# Side-chain recognition between a minibinder and heptosyltransferase II

The target was ADP-heptose--lipooligosaccharide heptosyltransferase II from Campylobacter.

Target sequence: MKLFESAARLILRFKSVRKTQLVTQPIQTVCFFSNTALGDTIFNTPVFRVFRQNFPHIRTVALLNPSTAPLFKTDPNIDEILLYDGKKGGFLRALSQLKKIKPDIVFILHSNEPEATPLAVLSGAKYVFKLPNAGSKFSPFHSNAPEPYGDERYVVLNRLEQLKFVGIKSRDTRLNLYLCDEDFARVDEMLKGCGSRKFIGFQMGASTVSRQWFWQRWRELAGIILERTDAVIVLTGSPAERAMTAQLDEELRSAHVIDAAGKFSLREAAALIARLDVLVTPDTGPLHVAAALRTPTIGLFAVASPVNSNPDFDENIHKFIKKPRTCSPCVGKNCKFQECMLQIEAREVWEMLKEMI

Starting sequence of the 85-residue minibinder: GEDEIAFLQTMLEGADSMEERGASKKEYAEIFDVYYNLMEYFGVTEKDFQDFVKTLSDDEYNRLGKYEDIADNESSRYFKRLLKR

Predicted starting complex, target first:
């Protein structure tokens, strides 16, 4: 990492991209680097759509993480997907593929380095634009001048603002995912036989412990739902989260609980979310999948900020509960505690949820 | 294979850019150290380099040899041995 960063900066001293705040030259191909986590990739879907709407004839390539790419294979705004997980082992292959494409413009729609800027510049791109990252060691190698961080806002707006370099001004933050009928087949079979009952999704896991809601809180909420409604609770999650959901399922021992964690492909998991009447979730990928599929959500926020990541569209169905951080200073993503999230009571989630089912 | 050859071609393009900008002997020496380290970092083999050399025009071959002579350090001498075919 440190060796590669130093080496790349030396090589890039003698490679240059064109410096500009606005591309005025003809362009035939753009590449969007969006090869990070699922949530970040979904936040970039408005960029793909808005760009296509303004330039329907420009070839659009997306560099996506292999772990997320299946969800975007049917996106009509992307002409070609290249795969790169951001790691050493895939760098030369990604470079080779990009050199064959030789995009006119690369938009780096994430903050990760040291691989992203060298990959973009060495691809032969004429222009490389990156999200604001003042103080980055790679900022001299981008086409745009370094910019300070702006005021806190929905993160999709920051991504859309990158399109200013091709003359686009848009605040159309609507997230998009495009599923096919076959994505629903196994989901509909699992949910068959529930009649007209409502489906309430529980996304118990998150990328960091500090974003997870306390296990007992999920159990308390489930108890209220099962006592007061005939709704079906659907436990969502990755295979890694199955131990947690299985424990809750076993403790509840109810015919109105379906443990779906780890049972579906990525596309099928999105299809499951599309079938829910409400998803209760921390700030994690599934929240943004739900937003893109217009599934109602109750977002649970303490360390995370709903200003940054709760949808700023369809506000009537994307509700949230926010509690303050309890530590000063907050250690951020390295925090191993759930103390802040514990402030969210099961009953207050229920009071909001009951108005949405 | 194909990915390693593309990487090596990219490194030659970088050296060409250095020549166009009037790089110093010290800068040539530094960049060949970097090329050597990156070959080890990515697992690019001597066979890959030799296959790359077979793709070069006479002009490209001569430019690479010139840059190696200017650098004149352990890394450039290593590549010079591999260049001679």
């Amino acid at each position: 990492m440190k060796l590669f960063e130093s080496a790349a900066r030396l090589i890039l001293r003698f490679k240059s991209v064109r410096k500009t705040q606005l591309v005025t030259q003809p362009i035939q191909t753009v590449c969007f680097f969006s090869n990070t986590a699922l949530g970040d990739t979904i936040f970039n879907t408005p960029v793909f759509r808005v760009f296509r709407q303004n330039f329907p004839h420009i070839r659009t390539v997306a560099l996506l993480n292999p772990s997320t790419a299946p969800l975007f294979k049917t996106d009509p705004n992307i002409d070609e997907i290249l795969l790169y997980d951001g790691k050493k082992g895939g760098f030369l292959r990604a470079l080779s593929q990009l050199k064959k494409i030789k995009p006119d413009i690369v938009f780096i729609l994430h903050s990760n380095e040291p691989e992203a800027t060298p990959l973009a510049v060495l691809s032969g791109a004429k222009y490389v634009f990156k999200l604001p990252n003042a103080g980055s060691k790679f900022s001299p190698f981008h086409s745009n001048a370094p910019e300070p961080y702006g005021d806190e806002r929905y993160v999709v707006l920051n991504r859309l603002e990158q399109l200013k370099f091709v003359g686009i001004k848009s605040r159309d933050t609507r997230l998009n995912l495009y599923l096919c009928d076959e994505d629903f087949a196994r989901v509909d079979e699992m949910l068959k036989g529930c009649g007209s009952r409502k489906f309430i999704g529980f996304q118990m896991g998150a990328s960091t412990v500090s974003r997870q809601w306390f296990w007992q809180r999920w159990r308390e909420l489930a108890g209220i739902i099962l006592e007061r409604t005939d709704a079906v609770i659907v436990l969502t999650g990755s295979p890694a989260e199955r131990a947690m959901t299985a424990q809750l399922d076993e403790e509840l021992r109810s015919a109105h609980v379906i443990d779906a964690a780890g049972k579906f492909s990525l596309r099928e998991a999105a299809a499951l979310i599309a079938r829910l009447d409400v998803l209760v979730t921390p700030d994690t990928g599934p929240l943004h999948v739900a937003a893109a599929l217009r599934t109602p959500t109750i977002g649970l926020f303490a360390v995370a900020s709903p200003v940054n990541s709760n949808p700023d569209f369809d506000e009537n169905i994307h509700k949230f509960i926010k509690k303050p951080r309890t530590c000063s200073p907050c250690v951020g993503k390295n925090c191993k505690f759930q103390e802040c999230m514990l402030q969210i009571e099961a009953r207050e989630v229920w009071e909001m949820l009951k108005e949405m089912i | 294979g194909e990915d390693e050859i593309a990487f090596l071609q990219t490194m030659l393009e970088g050296a060409d850019s250095m020549e166009e900008r009037g790089a110093s002997k010290k800068e040539y020496a530094e960049i060949f150290d970097v090329y050597y380290n990156l070959m080890e970092y990515f697992g690019v083999t001597e066979k890959d380099f030799q296959d790359f050399v077979k793709t070069l025009s006479d002009d490209e071959y001569n430019r690479l040899g010139k840059y190696e002579d200017i650098a004149d350090n352990e890394s450039s001498r290593y590549f010079k041995r591999l260049l001679k075919r």

All structures and outcomes were computed rather than measured, with each effect drawn from a comparison of predicted interfaces.

## The surface around target Phe14 and Ile11

The first trial made the mutation Arg21Lys in helix 1 of the binder, and predicted binding improved over the starting design. Arginine had rested against target Phe14 and formed a hydrogen bond with target Ser16. Lysine kept the contact with the ring but bonded to the backbone of Phe14 instead. Both side chains offer an aromatic ring a run of methylene groups, and the slimmer end of lysine may have been easier to accommodate here. This variant became the reference, the best design so far and the basis for the next mutation.

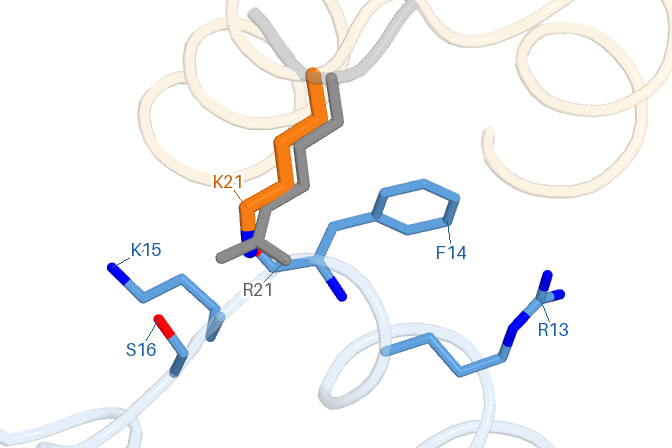
Arg21Lys, with the old side chain in gray, the new one in orange, and target Arg13, Phe14, Lys15 and Ser16 in blue. In every panel, a dashed line is a polar contact in that particular model; a bond that most other predictions lack is treated as absent in the text.

Val34Met, in binder helix 2, scored below the reference. Valine had touched Ala7, Leu10 and Ile11 on one face of a target helix, whereas methionine lost Ile11. Nearby, binder Lys21 lost its hydrogen bond to target Phe14 and binder Glu27 its packing against that residue, although binder Ser17 gained contacts there. A compact, branched side chain probably fitted this patch better than a long, flexible one. Val34 was kept.

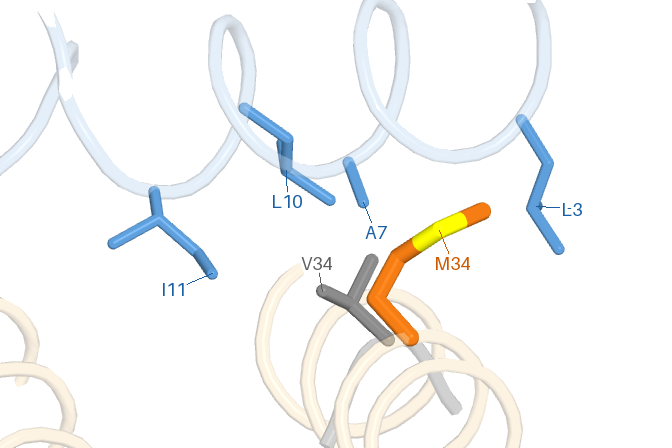
Val34Met beside target Leu3, Ala7, Leu10 and Ile11.

## The nonpolar face at target Ala7 and Leu92

One turn farther along binder helix 2, Leu38Pro greatly reduced predicted binding. Leucine had covered the small side chain of target Ala7, while proline made no lasting contact with the target. Proline also lacks the amide hydrogen that a helix uses in its backbone hydrogen bonds, so local strain may have added to the cost of the lost packing. The mutation was dropped.

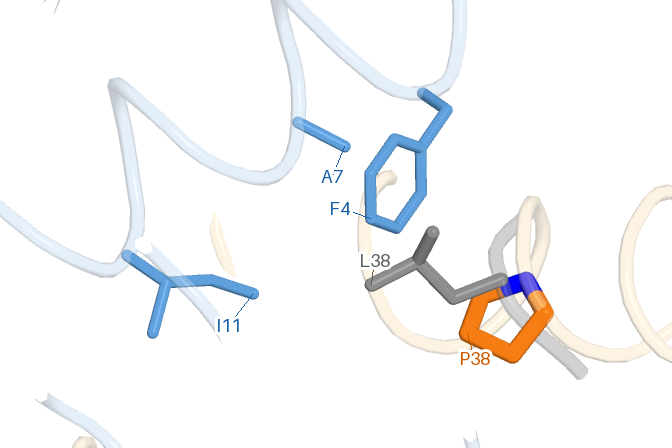
Leu38Pro with target Phe4, Ala7 and Ile11.

The next trial, Phe7Asn in binder helix 1, scored far below the reference. The phenyl ring had lain against target Leu92. The asparagine variant could not be placed on the target reliably, so its contacts could not be interpreted. A small polar amide was presumably a poor substitute for a broad hydrophobic surface facing leucine, and the binder retained Phe7.

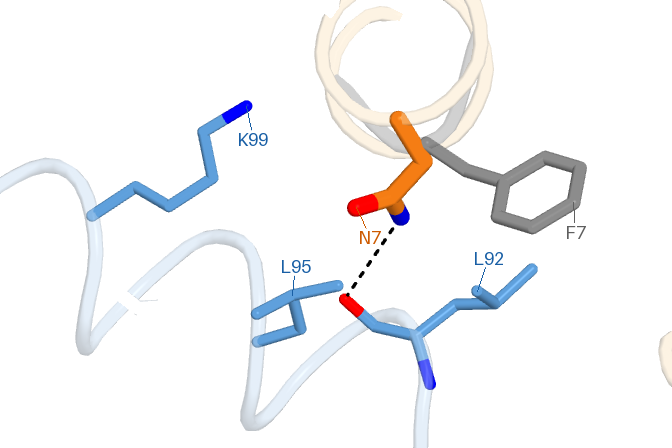
Phe7Asn with target Leu92, Leu95 and Lys99.

## An outlying helix and the contacts with target Lys88 and Lys99

With Lys80Arg, in binder helix 5, predicted binding improved. Neither residue made a steady contact with the target, but the modelled interface shifted elsewhere. Binder Ala6 and Thr10 gained packing against target Lys99, and binder Phe7 reached target Leu95. In exchange, binder Thr10 and Lys21 lost their hydrogen bonds to target Lys99 and Phe14, respectively, and binder Met11 parted from target Ile11. These scattered changes offered no clear explanation for the gain. Arg80 was carried into the new reference.

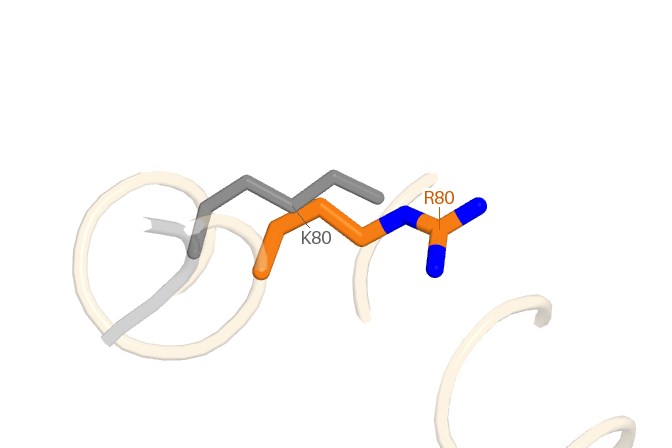
Lys80Arg, with no target residue near enough to be drawn.

Tyr41Phe removed a hydroxyl group from binder helix 2 and sharply reduced predicted binding. Tyrosine had packed against target Phe4 and Lys88 and made a backbone hydrogen bond with Lys88. Phenylalanine preserved all of this and also touched target Met1. Elsewhere, some hydrogen bonds returned, while the losses included a salt bridge between binder Glu13 and target Lys15 and the contact of binder Phe7 with target Leu95. The local contacts did not account for so large a penalty, and Tyr41 stayed.

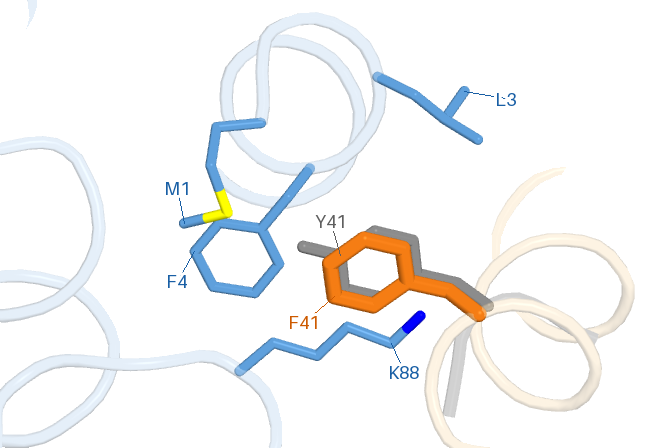
Tyr41Phe beside target Met1, Leu3, Phe4 and Lys88.

The variant carrying Ala6Leu, in binder helix 1, scored below the reference. Leucine met the same target residues as alanine, Ser96 and Lys99, so its extra bulk found no new partner. Binder Phe7 and Thr10 lost their packing against target Leu95 and Lys99, respectively, although binder Met11 and Ile31 gained contact with target Ile11. The larger side chain may have crowded a place where the helices approached closely. Alanine was retained.

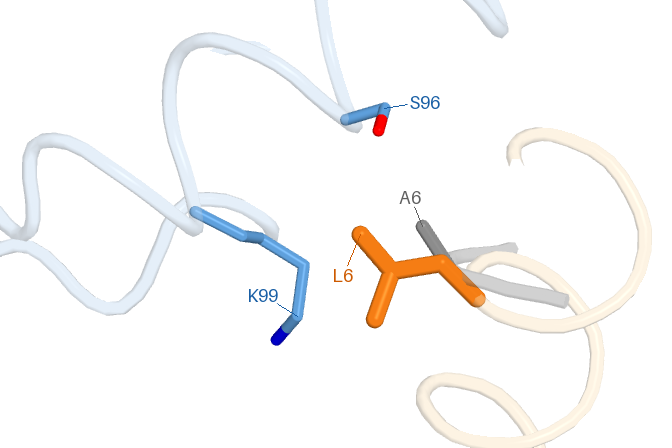
Ala6Leu facing target Ser96 and Lys99.

## Packing around target Ile11, Leu92 and Ala7

Gly14Thr, also in binder helix 1, improved predicted binding. Glycine had only grazed target Phe14, whereas threonine settled against target Ile11. Binder Ile31 also gained contact with Ile11, and binder Lys21 gained packing against target Phe14 and a hydrogen bond to target Ser16. Some contacts were lost, including the salt bridge from binder Glu13 to target Lys15. Threonine plausibly filled space left empty beside a hydrophobic residue, and replacing a flexible glycine may also have steadied the helix. Thr14 joined Lys21 and Arg80 in the reference.

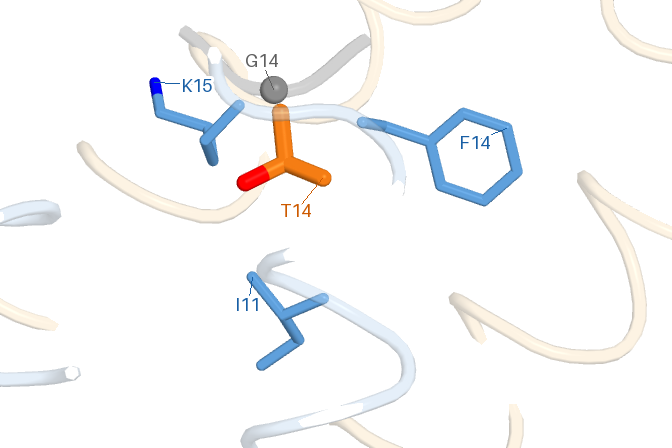
Gly14Thr with target Ile11, Phe14 and Lys15.

In a binder loop, Val44Met left predicted binding essentially unchanged. Valine had scarcely reached target Leu92, while the longer methionine packed against it, and binder Phe7 regained target Leu95. The added contact may have been offset by the cost of ordering a flexible side chain on a loop. The reference kept valine.

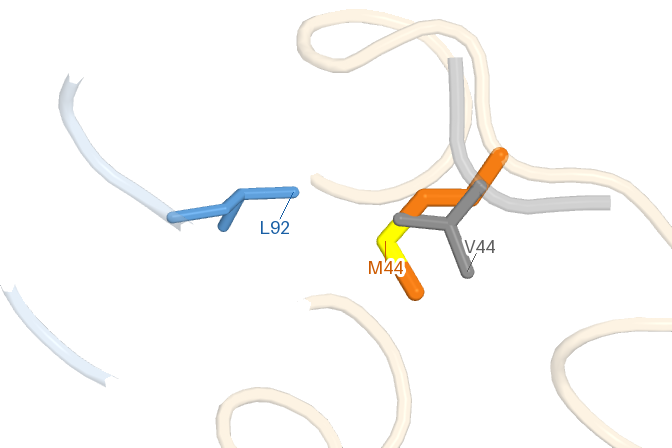
Val44Met near target Leu92.

The trial of Leu38Lys, in binder helix 2, produced a large reduction in predicted binding. Leucine had rested on target Ala7, but with lysine no dependable arrangement of the complex emerged. A charged amino group is costly to remove from water, and this nonpolar surface probably offered nothing in return. Taken with the proline variant, the result suggested that position 38 needed a residue both hydrophobic and suited to a helix. Leu38 remained.

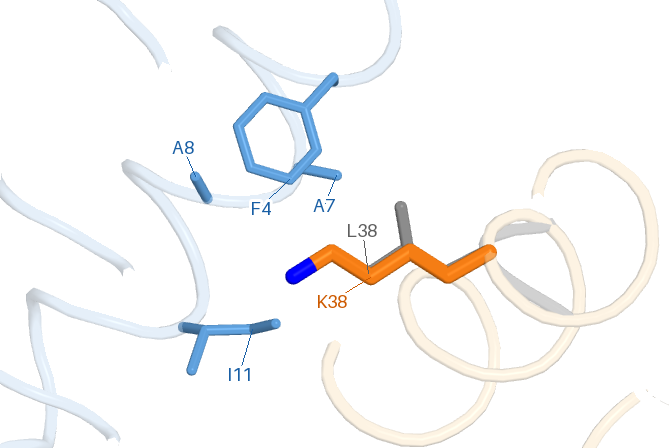
Leu38Lys, with the variant laid onto the earlier design's pose beside target Phe4, Ala7, Ala8 and Ile11.

## The flanks of the interface and the scaffold beyond

Lys21Met, in binder helix 1, scored about level with the reference. Methionine kept the packing against target Phe14 and gave up the hydrogen bond to target Ser16. Neither that bond nor a positive charge therefore appeared essential. Arginine, lysine and methionine had all touched the ring, so any advantage of the latter two may have lain in their narrower shape. The reference continued with lysine.

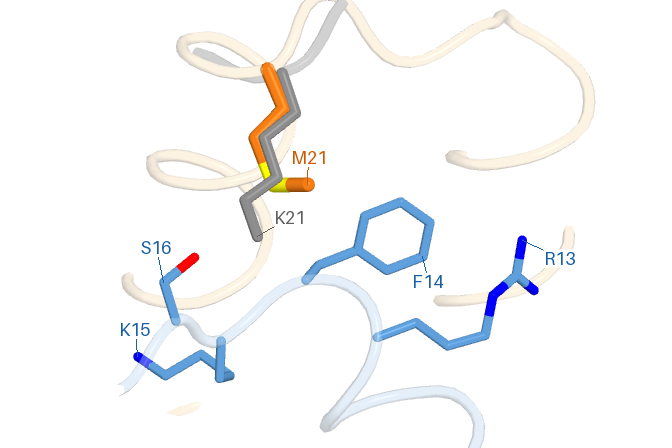
Lys21Met beside target Arg13, Phe14, Lys15 and Ser16.

After Glu68Met, in binder helix 4, predicted binding was much the same. Neither side chain engaged the target in a sustained way, which was consistent with the lack of effect from exchanging a charged residue for a nonpolar one. The mutation was not carried forward.

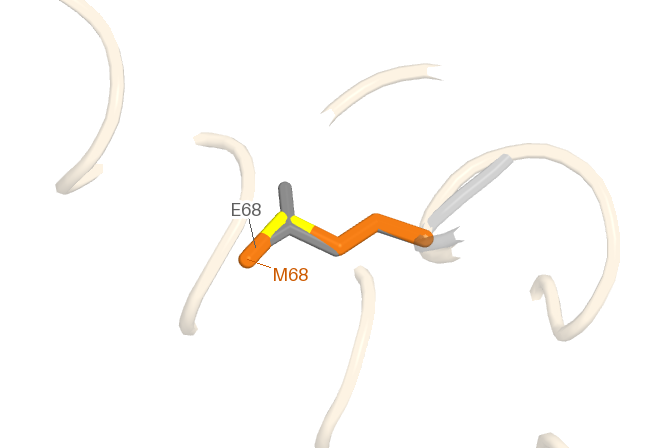
Glu68Met, with no target residue close enough to appear.

Tyr41Glu, in binder helix 2, reduced predicted binding. In the reference, tyrosine lay against target Leu3, Phe4 and Lys88 and formed a backbone hydrogen bond with Lys88. Glutamate still touched Lys88 and made a salt bridge with it, but lost the backbone bond and both hydrophobic partners. The charge pair apparently made up for only part of that loss. Phenylalanine had cost more, which hinted that a polar tip was useful here, although the two mutations were compared with different references. Tyrosine was kept.

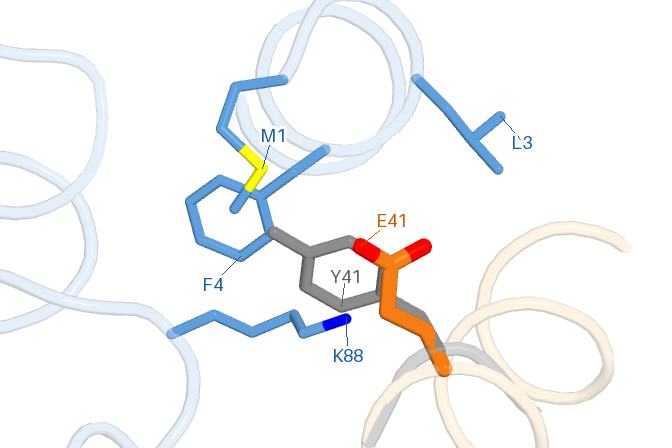
Tyr41Glu with target Met1, Leu3, Phe4 and Lys88.

## The interface as a whole

The best design combined Gly14Thr, Arg21Lys and Lys80Arg. It scored far above the starting design, and its interface was predicted with confidence.

Final sequence: GEDEIAFLQTMLETADSMEEKGASKKEYAEIFDVYYNLMEYFGVTEKDFQDFVKTLSDDEYNRLGKYEDIADNESSRYFRRLLKR

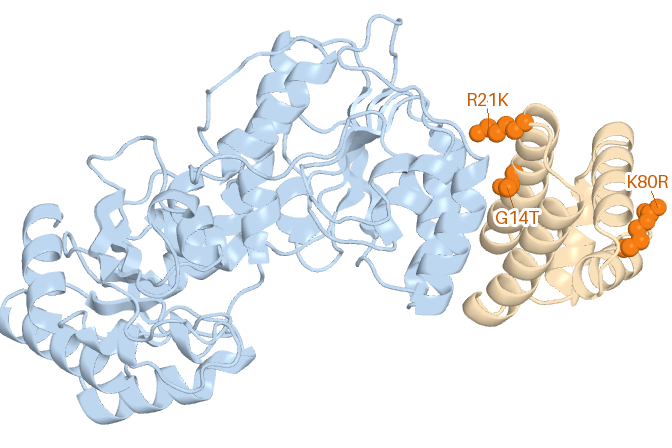
The whole final complex, with the target in pale blue, the binder in pale orange, and the side chains that differ from the start as orange spheres.

The predictions favored a binder whose first two helices presented a closely fitted hydrophobic face. It included an aromatic ring at position 7 against target Leu92, a compact branched residue at 34 against target Ala7, Leu10 and Ile11, and leucine at 38 over target Ala7. At 41, tyrosine was preferred to both a bare ring and an acid for spanning target Leu3, Phe4 and Lys88. Position 6 was better left small, position 14 benefited from a threonine reaching target Ile11, and position 21 accepted a slender lysine or methionine beside target Phe14. Arginine was favored at 80 for no evident structural reason.

Other modelled contacts were never tested by mutation. Binder Phe42 lay against target Phe4, Phe91 and Leu92, while binder Glu2, Asp3, Glu13 and Glu27 formed salt bridges with target Lys100, Arg93, Lys99 and Arg13, respectively.

The predictions weighed most heavily against a small polar residue at binder position 7, proline or lysine at 38, and phenylalanine at 41. They also disfavored longer side chains at 6 and 34 and gave no reward for extra reach at 44, so added hydrophobic bulk appeared useful only where it fitted the target's surface.